The target is an antitoxin from Gammaproteobacteria, possibly a single domain of it: MLTLGAREAKNEFGRMLDAAQRENVLIEKKGRPVAVVLSIEEYQLLENAHDKLWEMLAKTSEIEGLISDKESEDFLKSLRNAKD

The starting minibinder is: MSPEEFMEKNFHKFYSVVKLILLRKGYDPTSEEILEVLKKVKKKAFGKSISDLVDIISEAVEEFLSQ

A model of the two together, with the target as the first chain:
């Protein structure tokens, strides 16, 4: 994984995009990671993998049996009161 | 923790909740339809907080039923 400072990414934007075709590019600001630049192809692969995960989770939810209606209602209430 | 990460860790609960809501509105969903609603929730939840998810779920369900 290539790492660039934010100023380098700004000043060499075209070279950053070209590097992203070969590997993920990590952007740091004051030594802290803040963003990653991906190729469109890598992004699509990640999206497809996430979709497949959610497909598997849905199938698993049906097989394992669902939580009760009361548990579902309690969960909804807990979401309204959740802290960030 | 992002709303998406929270939904993944609690996926079974979110799946069950969406099914319950649809059933109570008179719609008997397939597994694929429940997943479709959950994907709408994920997309709408980007940049939001976990406490926003109840309203986002309601919005996603209504959008699904209106299509």
């Amino acid at each position: 994984m290539l790492t660039l400072g934010a100023r380098e990414a700004k000043n060499e934007f075209g070279r950053m995009l070209d590097a992203a075709q070969r590997e993920n590019v990590l952007i740091e600001k004051k030594g802290r990671p803040v963003a990653v630049v991906l190729s469109i192809e890598e992004y699509q692969l990640l999206e497809n993998a996430h979709d497949k995960l959610w497909e598997m989770l849905a199938k698993t939810s049906e097989i394992e049996g669902l939580i009760s209606d009361k548990e579902s209602e309690d969960f909804l209430k807990s979401l309204r009161n959740a802290k960030d | 923790m992002s709303p998406e990460e929270f939904m993944e860790k609690n996926f079974h609960k979110f799946y069950s909740v969406v099914k319950l809501i649809l059933l109570r509105k008179g719609y008997d969903p397939t597994s694929e339809e429940i997943l479709e609603v959950l994907k709408k929730v994920k997309k709408k939840a980007f940049g939001k907080s976990i406490s926003d998810l109840v309203d986002i779920i309601s919005e996603a369900v209504e959008e699904f039923l209106s299509q």

All structures and outcomes here are computed predictions, which real binding may not follow.

## Trial 1

What happens with the binder swaps K13R, L20F and I50V? K13 rests against the target's I67 and F75, L20 against its D69, and I50 against its A82.

Predicted affinity is about the same, so the starting design remains the parent sequence. R13 keeps both partners, F20 adds target S72 and E73, and V50 loses A82.

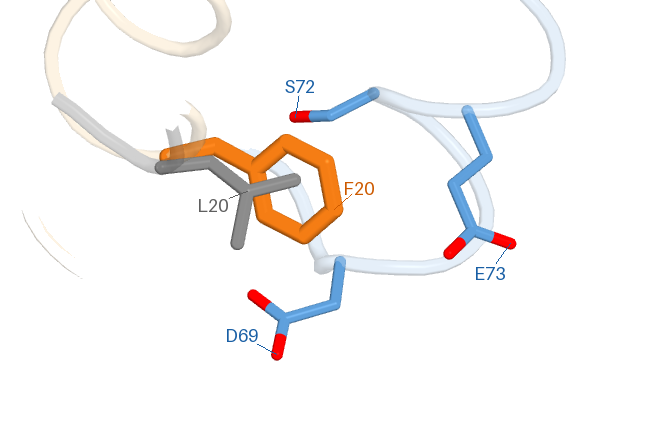
L20F beside target D69, S72 and E73, with the old side chain gray, the new one orange and the target blue. Dashes in these pictures mark polar contacts in a single prediction; the description keeps to bonds found in a majority of the models.

## Trial 2

How do E8P, Y15F and S16T fare? The old residues hydrogen-bond to the target's W54, E62 and I67 backbone, respectively.

Predicted binding hardly moves, and the parent sequence stays. All three bonds disappear, suggesting that none is essential in this design.

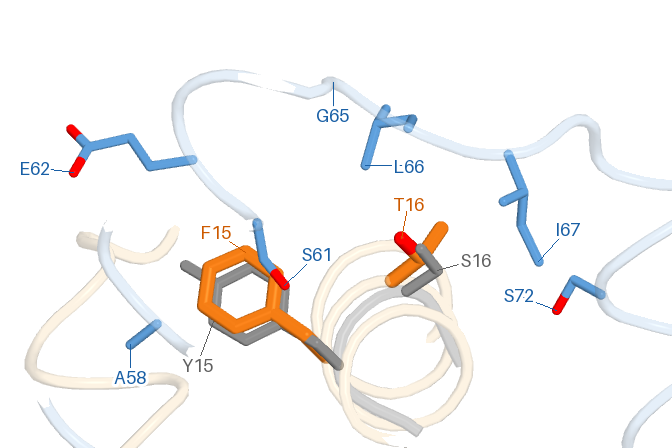
Y15F and S16T near target A58, S61, E62, L66 and I67.

## Trial 3

What about F11Y, F14Y and K42L? On the target, F11 touches W54, L57 and A58, F14 touches F75 and L79, and K42 meets W54.

This is a far poorer predicted binder, with no reliable placement on the target. Burying hydroxyls in greasy patches may be costly, though K42L could also contribute.

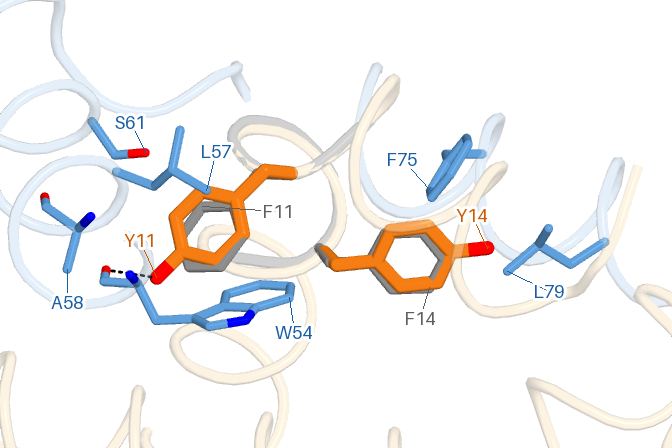
F11Y and F14Y with target W54, L57, A58, F75 and L79.

## Trial 4

Binder V17 touches target S72 and L76, while L20 meets target D69. What do V17A and L20F do together?

They leave predicted affinity roughly level and are not kept. A17 retains only L76, which binder I21 now also reaches, and F20 adds target S72 and E73. Neighbors may be compensating for the smaller side chain.

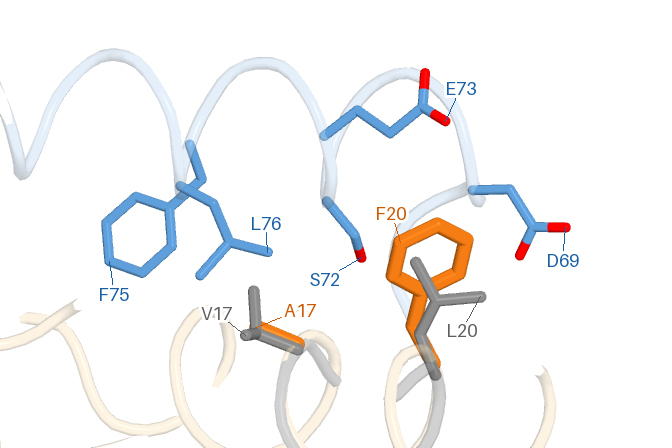
L20F and V17A near target D69, S72, E73 and L76.

## Trial 5

What follows from M7V and V54A, given that M7 leans on the target's W54 and V54 on its L76, L79 and R80?

Expected binding is much the same, and the parent sequence stands. V7 still reaches W54, while A54 keeps only R80, so its leucine contacts seem dispensable here.

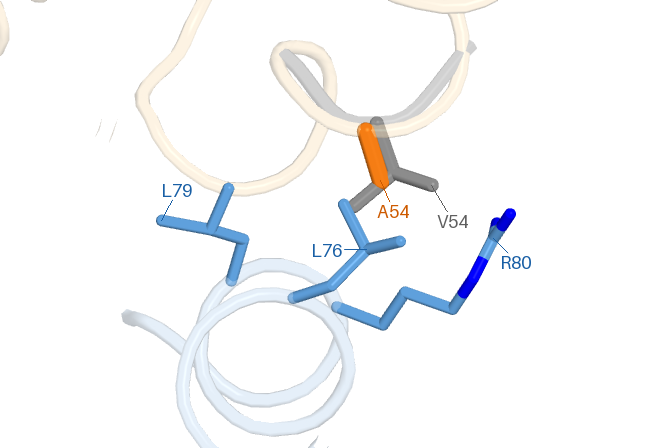
V54A with target L76, L79 and R80.

## Trial 6

Where do E8D, V17A and K42R lead? E8 hydrogen-bonds to target W54, K42 lies against that same ring, and V17 touches target S72 and L76.

Predicted affinity is higher, and all three swaps enter the parent sequence. D8 and R42 each keep W54 and add a hydrogen bond to target H50. A17 holds only L76, while binder I21 and K39 pick up L76 and W54, respectively. Engaging H50 is a plausible reason, although no swap is tested alone.

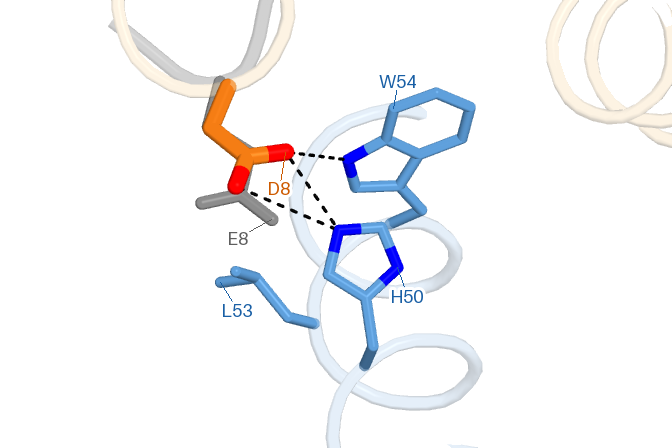
E8D beside target H50, L53 and W54.

## Trial 7

Binder E4 has no lasting contact, and A17 touches target L76. What would you expect from E4Q and A17Q?

The pair is predicted to strengthen binding and joins the parent sequence. Q4 stays unengaged, but Q17 hydrogen-bonds to target S72 and lies along F75 and L76. Binder R24 also gains a salt bridge to target D69. Glutamine probably suits this mixed surface, offering methylenes to the hydrophobic residues and an amide to the serine.

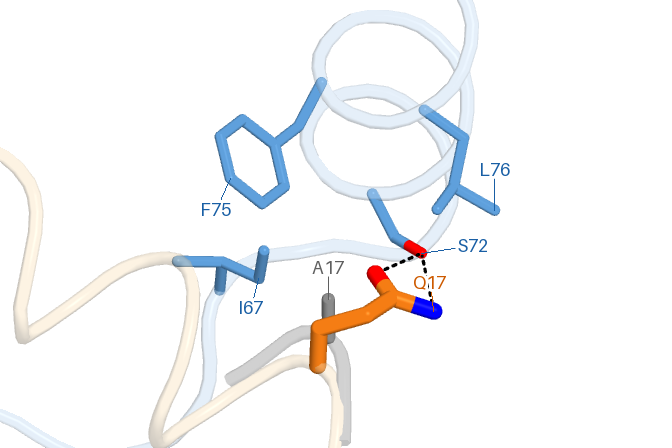
A17Q among target I67, S72, F75 and L76.

## Trial 8

How do H12M and L20F compare with the parent sequence? H12 hydrogen-bonds to the target's S61, E64 and G65 backbone, and L20 now touches its L66.

Predicted affinity is far lower. M12 touches target S61 and I67 without hydrogen bonding, while F20 spreads over target L66, I67, S68 and S72. Since earlier designs tolerate L20F, losing histidine's polar network is the likelier cause.

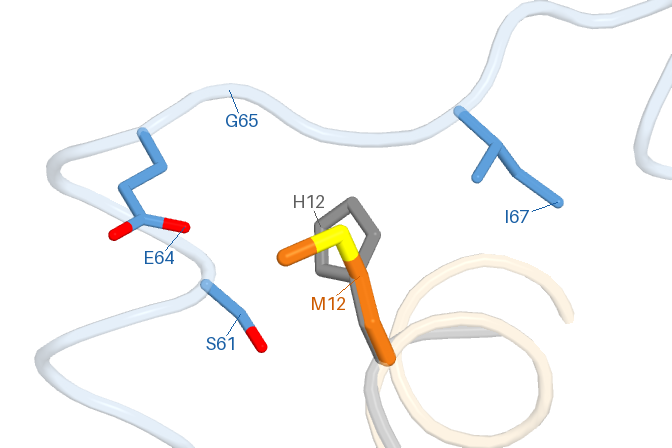
H12M with target S61, E64, G65 and I67.

## Trial 9

What comes of S16W and K39T? S16 touches target I67, while K39 forms a salt bridge with target D51 and rests on W54.

These swaps are expected to hurt. W16 reaches target S61, E62, G65, L66 and I67, even making backbone hydrogen bonds, but T39 loses D51 and only grazes W54. The lost charge pair may outweigh the additions, or tryptophan may crowd the loop.

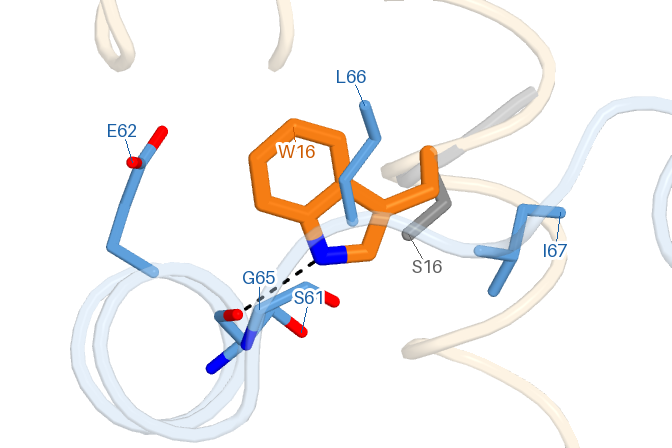
S16W against target S61, E62, G65, L66 and I67.

## Trial 10

Binder Q17 engages target S72, F75 and L76, and K19 pairs with the charge of target E62 while touching L66. What do Q17D and K19L bring?

The variant is far inferior by the score, and its bound arrangement is too uncertain to read. Adding a negative charge and removing a positive one plausibly clashes with this acidic stretch of the target.

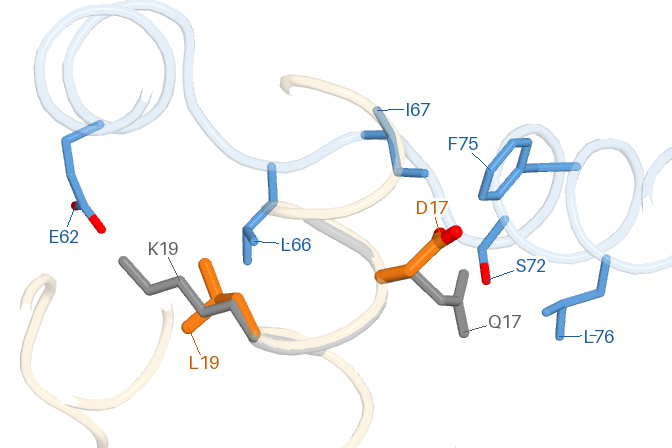
Q17D and K19L, overlaid on the parent sequence's pose, near target E62, L66, S72, F75 and L76.

## Trial 11

What if Q17D comes with S16V and L20Q? On the target, S16 meets I67, Q17 meets S72, F75 and L76, and L20 meets L66.

The combination is predicted to weaken binding. V16 adds L66 and Q20 hydrogen-bonds to the I67 backbone, while D17 keeps the S72 bond but loses F75. Aspartate's charge and shorter reach may be responsible, though the other swaps cannot be excluded.

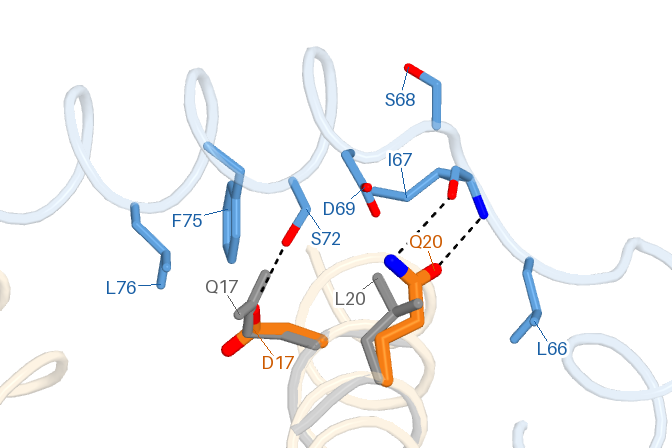
L20Q and Q17D near target L66, I67, S72, F75 and L76.

## Trial 12

How does the design respond to F11I, R24L and L35I? F11 sits on target W54, L57 and A58, R24 forms a salt bridge with target D69, and L35 touches target W54, E55 and A58.

Predicted affinity is much lower. I11 keeps the same partners, L24 disengages, and I35 shifts to target A58 and K59. Losing the salt bridge, the aromatic ring or both could explain the drop.

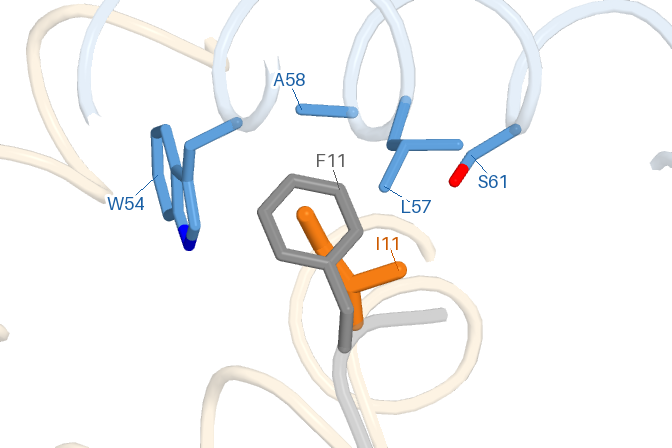
F11I with target W54, L57, A58 and S61.

## Trial 13

What should D8R, R42N and V54L do? D8 hydrogen-bonds to target H50 and W54, R42 lies against both, and V54 meets target L76, L79 and R80.

They give a poorer predicted binder. R8 merely brushes target L53, N42 keeps only W54, and L54 only R80. Because V54A sheds the same leucine contacts without apparent cost, the losses around H50 look more important.

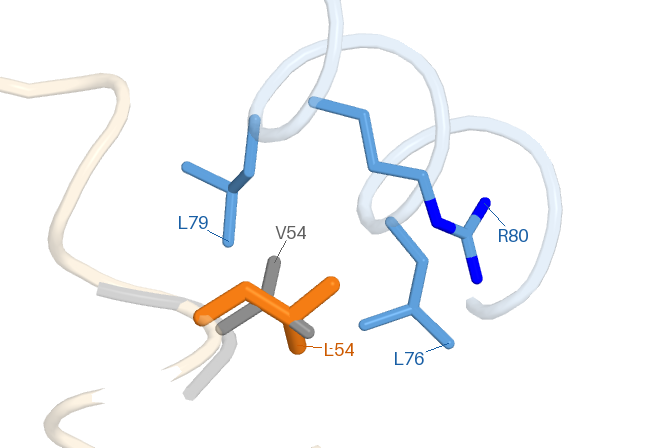
V54L beside target L76, L79 and R80.

## Trial 14

Binder L35 touches target W54, E55 and A58, while I57 just skims target L79. What is the effect of L35I and I57M?

Predicted affinity is essentially unchanged, and neither swap is kept. I35 retains its partners, and M57 only grazes target L76 and L79. This points toward F11I or R24L as the trouble in trial 12.

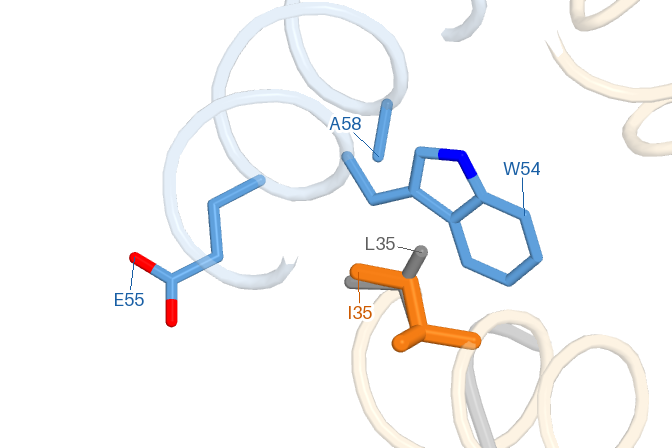
L35I with target W54, E55 and A58.

## Trial 15

What about D8E and Q17V, which restore starting residues? D8 hydrogen-bonds to target H50 and W54, and Q17 bonds to target S72 while touching F75 and L76.

The reversal is expected to hurt. E8 keeps both hydrogen bonds, whereas V17 loses the S72 bond and F75, and binder R24 loses its bridge to target D69. That pattern suggests glutamine matters at position 17.

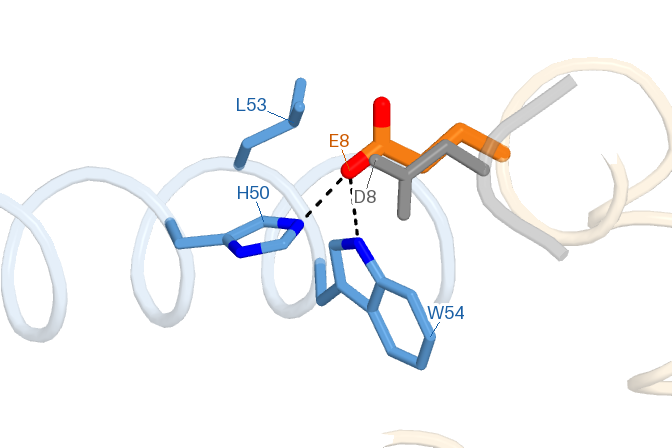
D8E beside target H50, L53 and W54.

## Trial 16

How do F14L and K19L perform? F14 rests on target F75 and L79, and K19 bridges to target E62 while touching L66.

They are predicted to weaken binding greatly. L14 keeps only F75, and L19 only L66. Both variants containing K19L fall steeply, which implicates the E62 salt bridge without isolating it.

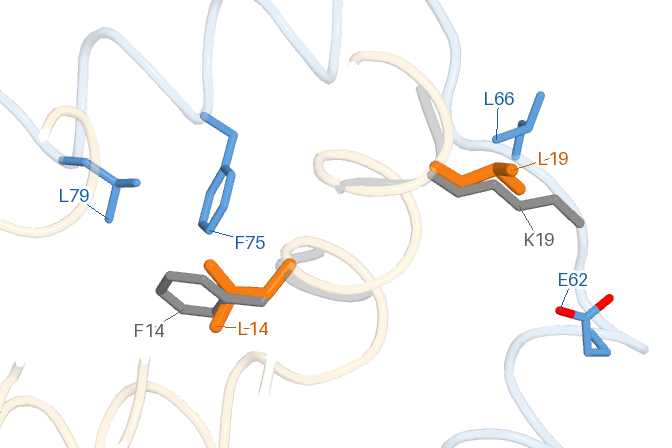
F14L and K19L with target E62, L66, F75 and L79.

## Trial 17

Where do D8R, L38F and I50V take the design? D8 hydrogen-bonds to target H50 and W54, and L38 touches W54. I50 meets target A82 and makes a backbone hydrogen bond with D84.

Predicted affinity is lower. R8 has no stable partner, F38 stays on W54, and V50 keeps A82 but loses D84. Binder R42 gains a salt bridge to target E47, yet losing the D8 bonds, as in trial 13, probably counts for more.

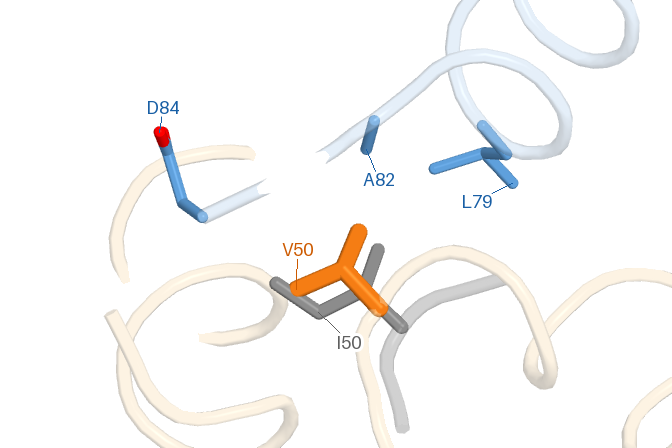
I50V near target L79, A82 and D84.

## Trial 18

What happens with F11Q and F14V? The old rings cover the target's W54, L57 and A58, and its F75 and L79, respectively.

The result is inferior by the score. Q11 loses A58, V14 loses L79, and binder M7, K39 and R42 all leave W54. Thinner hydrophobic cover on both patches is the likely reason.

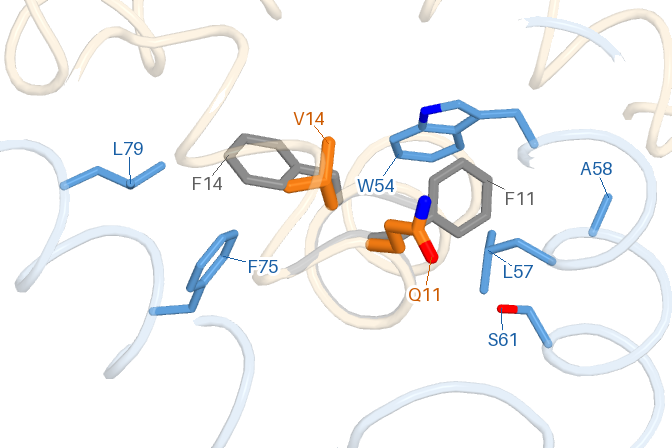
F11Q and F14V with target W54, L57, A58, F75 and L79.

## What this target wants

The best predicted binder comes from trial 7 and carries E4Q, E8D, V17Q and K42R relative to the start: MSPQEFMDKNFHKFYSQVKLILLRKGYDPTSEEILEVLKKVRKKAFGKSISDLVDIISEAVEEFLSQ

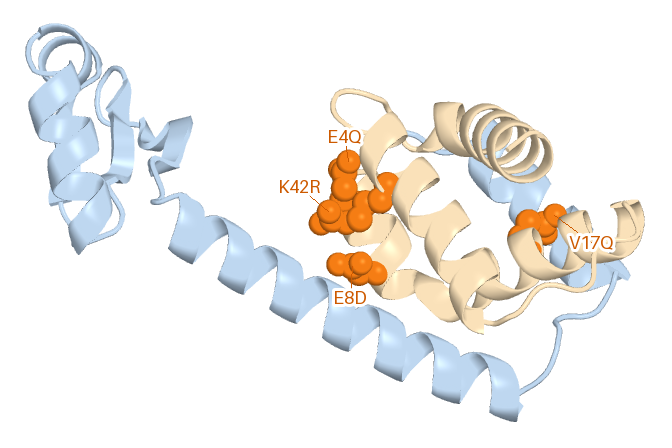
The final complex, with the target pale blue, the binder pale orange and side chains that differ from the start as orange spheres.

The predictions favor a binder whose first helix spans two hydrophobic patches, with F11 on target W54, L57 and A58, and F14 on target F75 and L79. Polar binder residues complete the fit: D8 bonds to target H50 and W54, with R42 alongside, H12 bonds to target S61, E64 and G65, and Q17 to target S72. Positive side chains at binder positions 19, 24 and 39 match the target's E62, D69 and D51.

Binder positions 7, 13, 15, 35 and 57 appear more forgiving. The predictions discourage replacing F11 or F14, removing those salt bridges or the H12 hydrogen bonds, and placing arginine at position 8 or aspartate at 17. Because every trial combines swaps, each of these preferences remains an inference.